# Fitting a Two-Helix Surface to a LytTR-Family Protein

## The target and the starting design

The target is a putative LytTR family DNA-binding protein from the bacterium *Flavihumibacter petaseus* NBRC 106054; the sequence used may be one domain of it. The binder is a 76-residue minibinder. Everything below is computed, not measured: a model predicted the structures, and judgments about binding come from scoring those predicted interfaces.

Target sequence: MTVNRLIYFWVDRELIGVDPAHIIVLQADKAYTIVHLISNTSFQANGTLNTVLNKLPPDVFIRVHRSFAVALPYILKVNKKFVTMGKTDIAVGAQYYPDLVSKLAIIV

Starting design: QIEAIFFEFENLMRKARFAGPADRPEYKDALEDLFTRAFRILMESGPVLTKEERKRLQRELEILDKAKDELDRQQQ

Predicted structure:
């Protein structure tokens, strides 16, 4: 599950290289996706959330809300209403909850 | 920046109490824009927010999300 290669986003007219392990949240913004990094910085990339997610590892990033996808390795807590990522709670849409739970490594 | 979010939230909620069907498209756009900017501030400025500011911002995001869901439901 460790990724050693950079992935590249179009940001304006540049390609910006990102280690996918540094991405914590992807936020939909109309035709763009805001990429939130564990460094508490973000950038706005070309491409809708769905388009971006289709090019990312499906075992690492999962959509949890109409506006959010999250990186599974950073999830601390999950219930039907929220995913906790550090000190931030991210809303879970009801239609996304079953698939989210199916991707978790649940003991017993 | 967070003060501006809090101010915009209060104004938006006040307008929502008196908004009619003709105001709905502009109201929805304002909700979506505020939600996007508020979440970005939470993620980027979280370490420097006070506990009360963070708590209020999280609460306001929840309210905005719920309001967006209600508008979507009414259009179905």
């Amino acid at each position: 599950m460790t990724v050693n290669r950079l992935i590249y986003f179009w940001v304006d007219r540049e390609l910006i290289g990102v280690d996918p392990a540094h991405i914590i949240v992807l936020q939909a913004d109309k035709a763009y996706t805001i990429v939130h990094l564990i460094s508490n910085t973000s950038f706005q990339a070309n491409g809708t959330l769905n388009t971006v997610l289709n090019k990312l590892p499906p075992d690492v990033f999962i959509r949890v809300h109409r506006s959010f996808a999250v990186a599974l390795p950073y999830i601390l807590k999950v219930n039907k209403k929220f995913v906790t990522m550090g000190k931030t709670d991210i809303a879970v849409g009801a239609q996304y909850y079953p698939d989210l739970v199916s991707k978790l490594a649940i003991i017993v | 920046q967070i003060e501006a979010i809090f101010f915009e939230f209060e104004n938006l909620m006040r307008k929502a109490r008196f908004a009619g069907p003709a105001d709905r498209p502009e109201y929805k756009d304002a909700l979506e824009d505020l939600f996007t900017r508020a979440f970005r501030i939470l993620m980027e400025s979280g370490p420097v927010l006070t506990k009360e500011e963070r708590k209020r911002l999280q609460r306001e995001l929840e309210i905005l999300d719920k309001a967006k869901d209600e508008l979507d439901r009414q259009q179905q």

The binder sat on the target mainly through helix 2, with helix 3 alongside. At the centre, the binder's F39 packed on the target's V25, Q27, H36, F68 and I90. Around it, F35 packed on F68, M43 on V25, H36 and T88, and L42 on T88. Polar contacts framed this greasy core: R40 and E44 hydrogen-bonded to S42, and D33 formed a salt bridge with K30. On helix 3, D65 and D69 both paired with the target's R66, while the binder's K68 lay close to that same positive charge.

Each candidate below carried three swaps and was compared with the baseline, the best design up to that point.

## Q1D, E32K and P47D

In the baseline, P47 on helix 2 packed on the target's N40. Q1, in a loop, and E32, on helix 2, had no steady contact with the target.

What happened to predicted binding with these three swaps was that it went down, by a large margin, so the baseline stood. D47 exchanged packing for a hydrogen bond to N40, while D1 and K32 still touched nothing steadily. Elsewhere, T36's backbone hydrogen bond to Q27 was lost, along with R40's packing on H36. E32K may have hurt by adding positive charge to a helix that meets the basic K30, but the swaps were not separated.

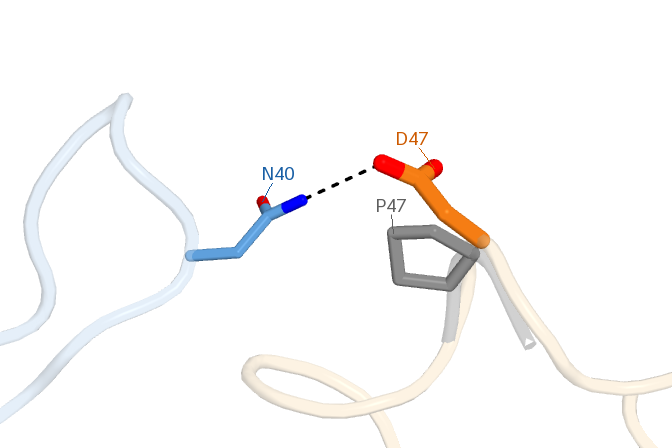
P47D beside the target's N40, with the old side chain in gray, the new one in orange and the target's residues in blue. Dashes in these pictures mark polar contacts in a single prediction; the description keeps to bonds found in a majority of the models.

## F35W, Q58M and K68Y

F35 packed on the target's F68. On helix 3, Q58 made only slight contact with T88 and D89, and K68 packed on R66 despite the matching charges.

Binding-wise, the candidate was predicted to be badly impaired, and the baseline was kept. The model found no placement it could trust, so there are no new contacts to interpret. Tryptophan is bulkier than phenylalanine and may not have been accommodated, but that is only a guess.

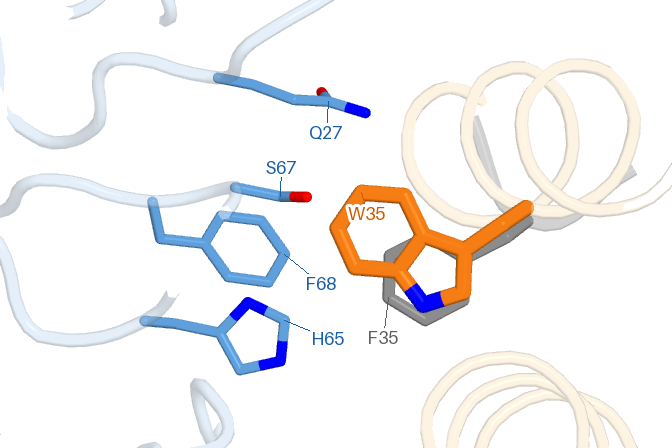
F35W and the target's Q27, H65, S67 and F68.

## M43L, R54T and D69Q

M43 packed on V25, H36 and T88, and its backbone hydrogen-bonded to N40. R54 lightly touched K87 and T88, and D69 held its salt bridge with R66.

The candidate's predicted grip on the target was far looser than before, and the baseline did not change. Again no reliable pose emerged. One loss is certain from chemistry alone: glutamine has no charge, so D69Q could not keep the salt bridge with R66.

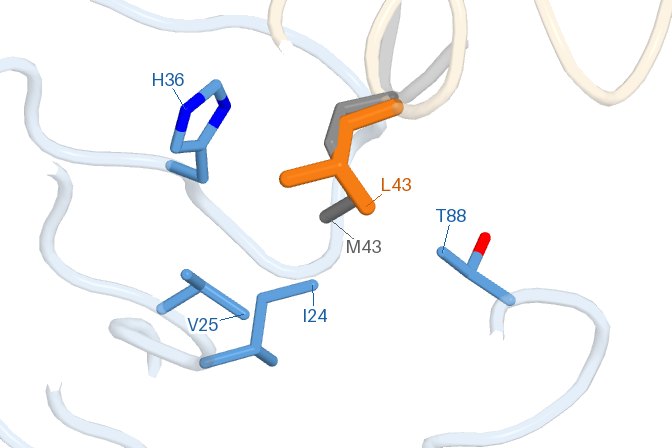
M43L and the target's I24, V25, H36 and T88.

## T36I, K51E and E62F

T36 packed on the target's D29, and its backbone hydrogen-bonded to Q27. K51 and E62, both on helix 3, had no steady contact.

Basically, this trio pushed predicted binding upward, and all three swaps were carried into a new baseline. I36 still packed on D29, though the backbone hydrogen bond was no longer seen. F62 now packed on F82, R54 packed on K87, and Q58's side chain hydrogen-bonded to the backbone of D89. The likeliest contributor is F62, an aromatic ring that met another where a charged side chain had touched nothing. E51 remained without contact.

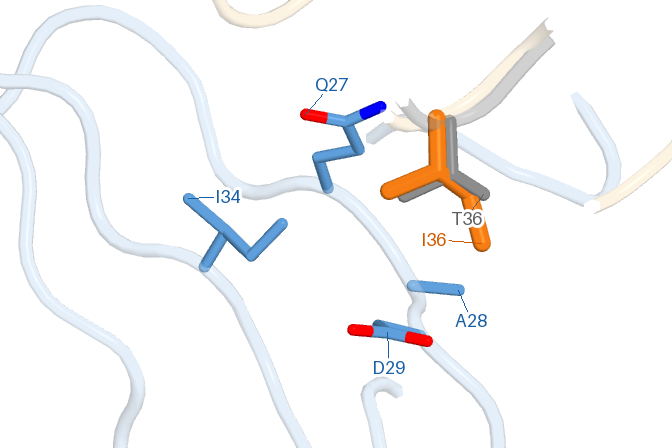
T36I and the target's Q27, A28, D29 and I34.

## F39Y, E44Q and F62M

This candidate altered the central F39, E44 with its hydrogen bond to S42, and the newly introduced F62.

What happened to predicted binding was a steep drop, so the baseline was retained. Y39 gained a side-chain hydrogen bond to the backbone of A91 but kept packing only on F68 and I90, giving up V25, Q27 and H36. Q44 still hydrogen-bonded to S42, and M62 still packed on F82. R40 lost its contacts with H36 and S42, and D33 its salt bridge with K30. The lost packing around position 39 probably outweighed one new polar contact.

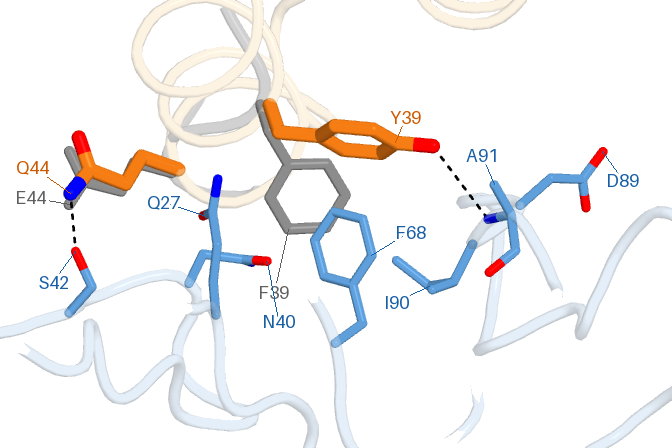
F39Y and E44Q with the target's Q27, N40, S42, F68, D89, I90 and A91.

## R40G, E44R and D69E

R40 packed on I34 and H36 and hydrogen-bonded to S42. E44 also hydrogen-bonded to S42, and D69 bridged to R66.

Binding-wise, the candidate was predicted to be impaired, plainly though not drastically, and the baseline remained. G40 had no steady contact, R44 only grazed N40 and S42, and E69 did not reach a partner. D72 formed a new salt bridge with R66 as D65 lost its own. Glycine has no side chain with which to replace arginine's contacts, a likely part of the cost.

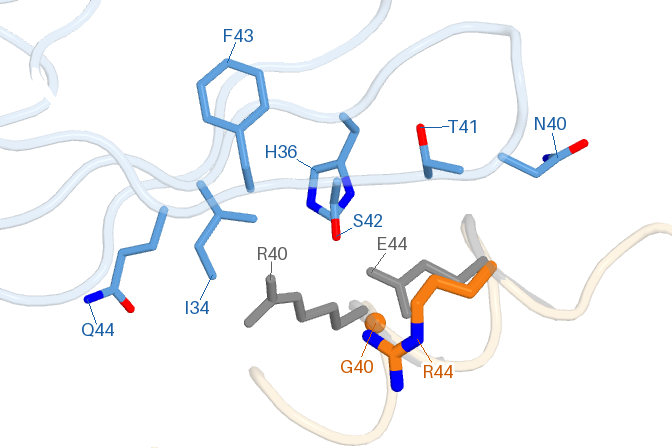
R40G and E44R with the target's I34, H36, N40, T41, S42, F43 and Q44.

## F39V, E44L and Q58E

The three positions here supplied the central packing, a hydrogen bond to S42, and a side-chain hydrogen bond to the backbone of D89.

The candidate's predicted grip was much looser than before, and the baseline stayed. No dependable pose was found, so its contacts cannot be read. Q58E did place a negative charge near the target's D89, which could plausibly repel it.

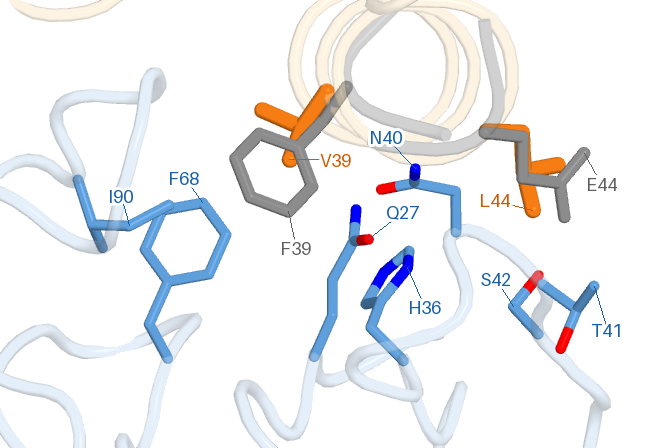
F39V and E44L with the target's Q27, H36, N40, T41, S42, F68 and I90.

## E32D, F35H and K68Y

E32 still had no steady contact, F35 packed on F68, and K68 packed on the like-charged R66.

Basically, the trio pushed predicted binding upward, and D32, H35 and Y68 joined the baseline. D32 formed salt bridges with both K30 and R66. H35 kept the packing on F68, and Y68 kept that on R66 without the matching charge. F39 now also packed on T88, and R54's side chain hydrogen-bonded to the backbone of K87. Better charge matching around K30 and R66 is the natural inference, though the three shares cannot be divided.

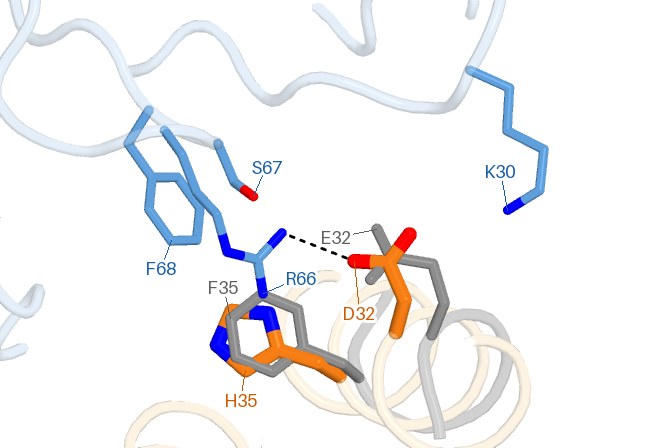
F35H and E32D with the target's K30, R66, S67 and F68.

## L42I, E44Q and Y68F

L42 packed on T88, E44 hydrogen-bonded to S42, and the new Y68 packed on R66.

What happened to predicted binding was that it went down sharply, leaving the baseline in place. Yet I42, Q44 and F68 all kept their predecessors' contacts, and the only listed loss was M43's backbone hydrogen bond to N40. The contacts do not account for so large a fall.

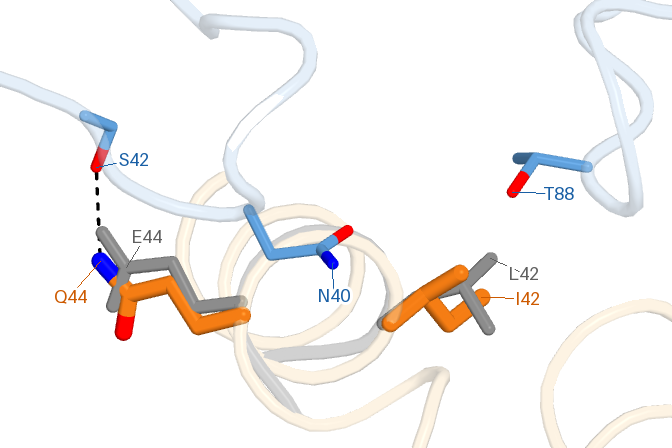
E44Q and L42I with the target's N40, S42 and T88.

## E3Q, E26R and L42K

E3 on helix 1 and E26 on helix 2 had no steady contact, while L42 packed on T88.

Binding-wise, the candidate was predicted to be about unchanged, and the baseline was kept. K42 still packed on T88 and added hydrogen bonds to T88 and to the backbone of K87. In exchange, R54 lost its hydrogen bond to that backbone and sat near K87's like charge. These gains and losses may have offset one another.

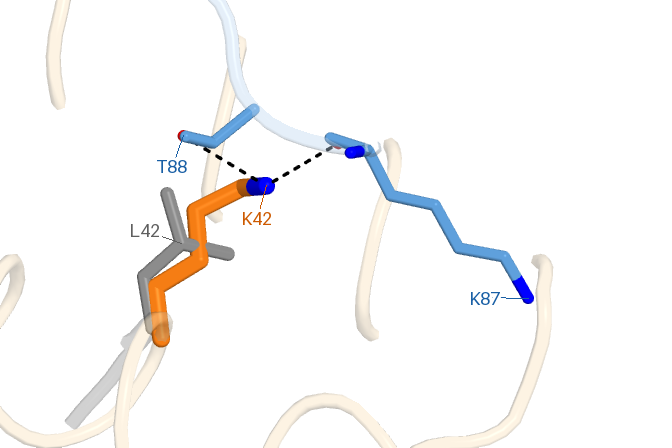
L42K and the target's K87 and T88.

## I36Y, M43S and F62Y

By this stage, I36 packed on D29 and its backbone hydrogen-bonded to Q27. M43 packed on V25, H36 and T88, and F62 packed on F82, D89 and A91.

The candidate's predicted grip was far looser than before, and the baseline held. The model gave no trustworthy pose. Serine is much smaller and more polar than methionine, so lost packing at position 43 is one reasonable suspicion.

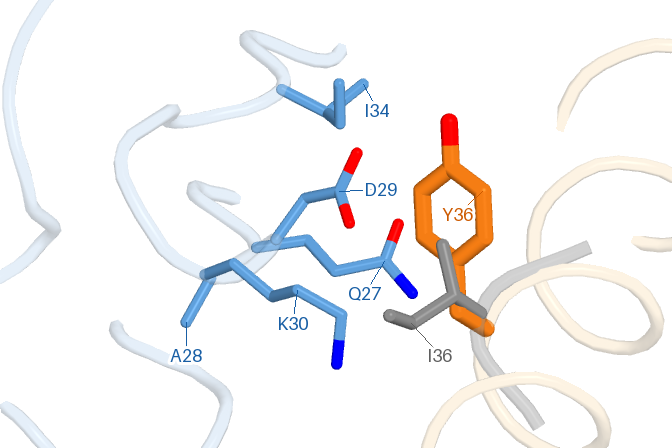
I36Y and the target's Q27, A28, D29, K30 and I34.

## L42T, E44L and F62M

These swaps met the packing on T88, the hydrogen bond to S42, and the packing on F82, D89 and A91.

Basically, they pushed predicted binding strongly downward, and the baseline was unaltered. M62 reproduced F62's contacts, but T42 only brushed T88, and L44 only brushed N40, T41 and S42. R40's hydrogen bond to S42, P47's packing on N40 and R54's hydrogen bond to K87 also went. Leucine cannot make the side-chain hydrogen bond that E44 had made, which probably contributed.

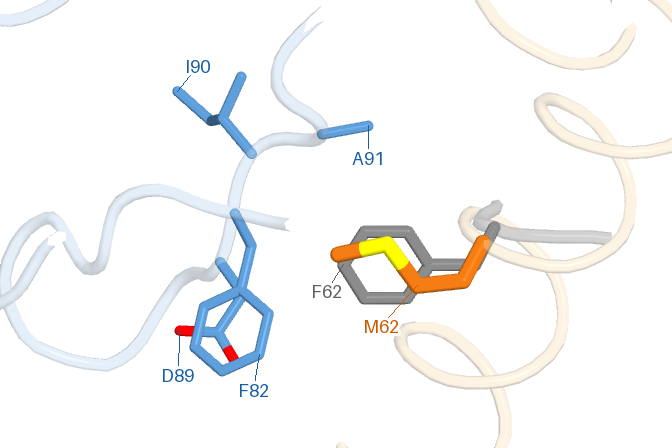
F62M and the target's F82, D89, I90 and A91.

## F39V, P47N and Q58E

F39 now packed on V25, Q27, H36, F68, T88 and I90. P47 packed on N40, and Q58 packed on T88 and D89 while hydrogen-bonding to D89's backbone.

What happened to predicted binding was another large fall, and the baseline remained. V39 reached only Q27 and F68, and N47 barely met N40 and K87. E58 kept its hydrogen bond but brought a like charge close to D89. The smaller side chain at position 39 probably left much of the central packing unfilled.

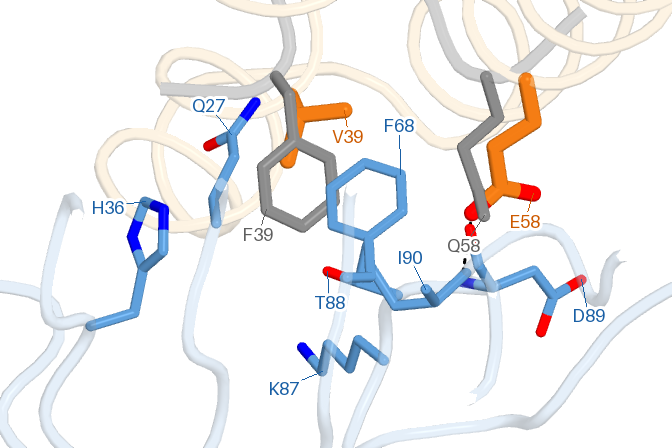
F39V and Q58E with the target's Q27, H36, F68, K87, T88, D89 and I90.

## I36V, P47V and D65N

I36 and P47 kept their contacts with D29 and N40, and D65 hydrogen-bonded to and packed on the target's H65.

Binding-wise, the candidate was predicted to be severely impaired, and the baseline was retained. With no reliable pose, the contacts offer no explanation.

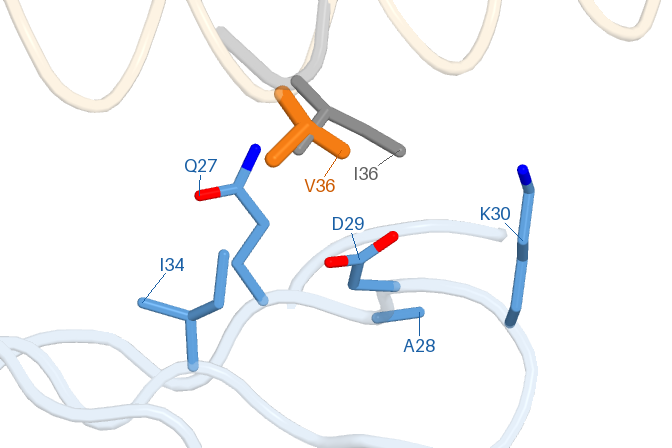
I36V and the target's Q27, A28, D29, K30 and I34.

## F39R, R40K and D65G

This candidate changed the central aromatic, its arginine neighbour, and the aspartate at H65.

The candidate's predicted grip was far looser than before, so the baseline stood. No confident placement was available. A charged arginine is poorly suited to the greasy surroundings F39 had occupied, a probable difficulty.

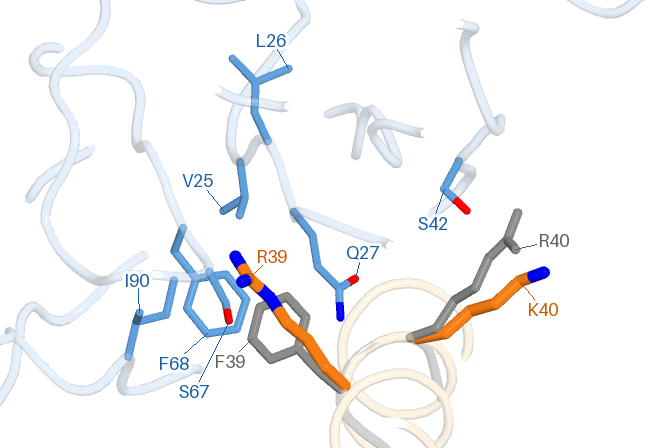
F39R and R40K, laid onto the earlier design's pose, with the target's V25, L26, Q27, S42, S67, F68 and I90.

## F39N, R40N and M43R

Three neighbouring contact positions on helix 2 changed together: F39 and M43 from the packed core, and R40 beside them.

Basically, the trio pushed predicted binding sharply downward, and the baseline did not move. The pose was again unreliable. Polar asparagine and charged arginine in place of two greasy side chains would be expected to weaken the core.

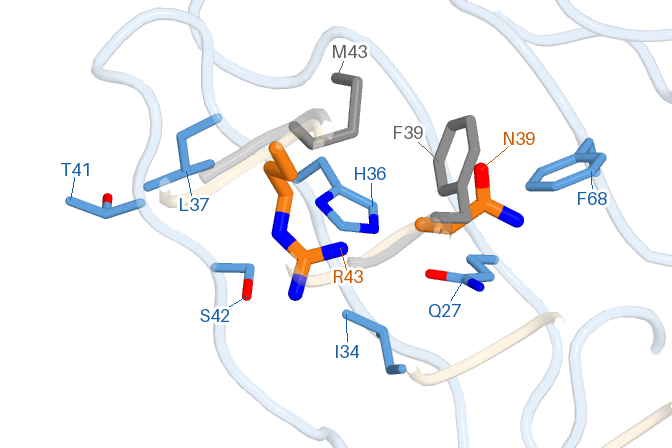
F39N and M43R, laid onto the earlier design's pose, with the target's Q27, I34, H36, L37, T41, S42 and F68.

## H35F, I36L and L42E

H35 packed on F68, I36 packed on D29 with a backbone hydrogen bond to Q27, and L42 packed on T88.

What happened to predicted binding was that it went far down, and the baseline was kept. F35 packed on both H65 and F68, L36 on Q27 and D29, and E42 still on T88. However, the backbone hydrogen bond at position 36 disappeared, as did D33's salt bridge with K30 and the hydrogen bonds from R54 and Q58. Those polar losses fit the decline, but no single swap can be blamed.

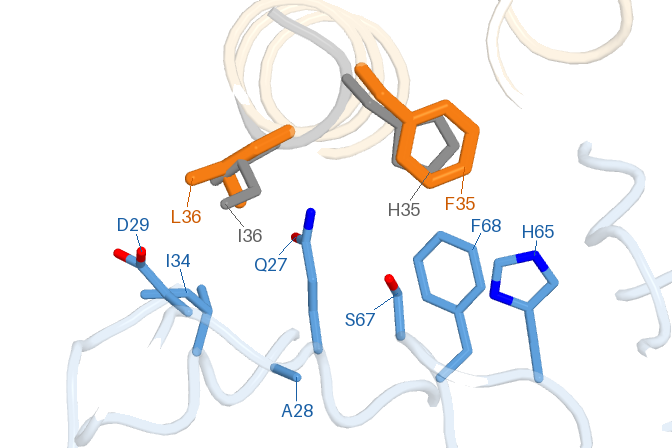
I36L and H35F with the target's Q27, A28, D29, I34, H65, S67 and F68.

## The final design

The best design overall was therefore the baseline formed by E32D, F35H and K68Y on top of T36I, K51E and E62F. It was predicted to bind far better than the starting design, with a confidently modelled interface.

Final sequence: QIEAIFFEFENLMRKARFAGPADRPEYKDALDDLHIRAFRILMESGPVLTEEERKRLQRELFILDKAYDELDRQQQ

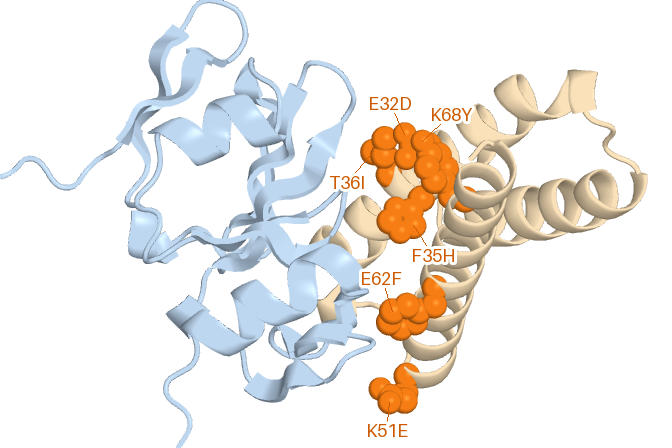
The whole final complex, with the target in pale blue, the binder in pale orange, and the side chains that differ from the start as orange spheres.

## What this target wants from a binder

The predictions favor a large, greasy aromatic at position 39, against the target's V25, Q27, H36, F68, T88 and I90. Tyrosine, valine, arginine and asparagine there all appeared in candidates that fared far worse, though always with other swaps. M43 supports this core, and none of its replacements did well. Position 42 is more open: lysine was tolerated in one combination, whereas isoleucine, threonine and glutamate came in losing ones.

Around the core, the predictions favor polar and charged side chains that match their partners. R40 and E44 serve S42; glutamine at 44 kept that hydrogen bond, yet both candidates carrying it declined. Acids at 32 and 33 suit the basic K30, and D32 also reaches R66. D65 suits H65, and neutral Q58 seems safer than glutamate beside D89.

At the edges, isoleucine at 36, phenylalanine at 62 and tyrosine at 68 belong to the best design, as does histidine at 35, but each arrived in a group, so its own worth is unproven. What the predictions advise against is shrinking or charging the central aromatic, giving up the partners of S42, and placing like charges together.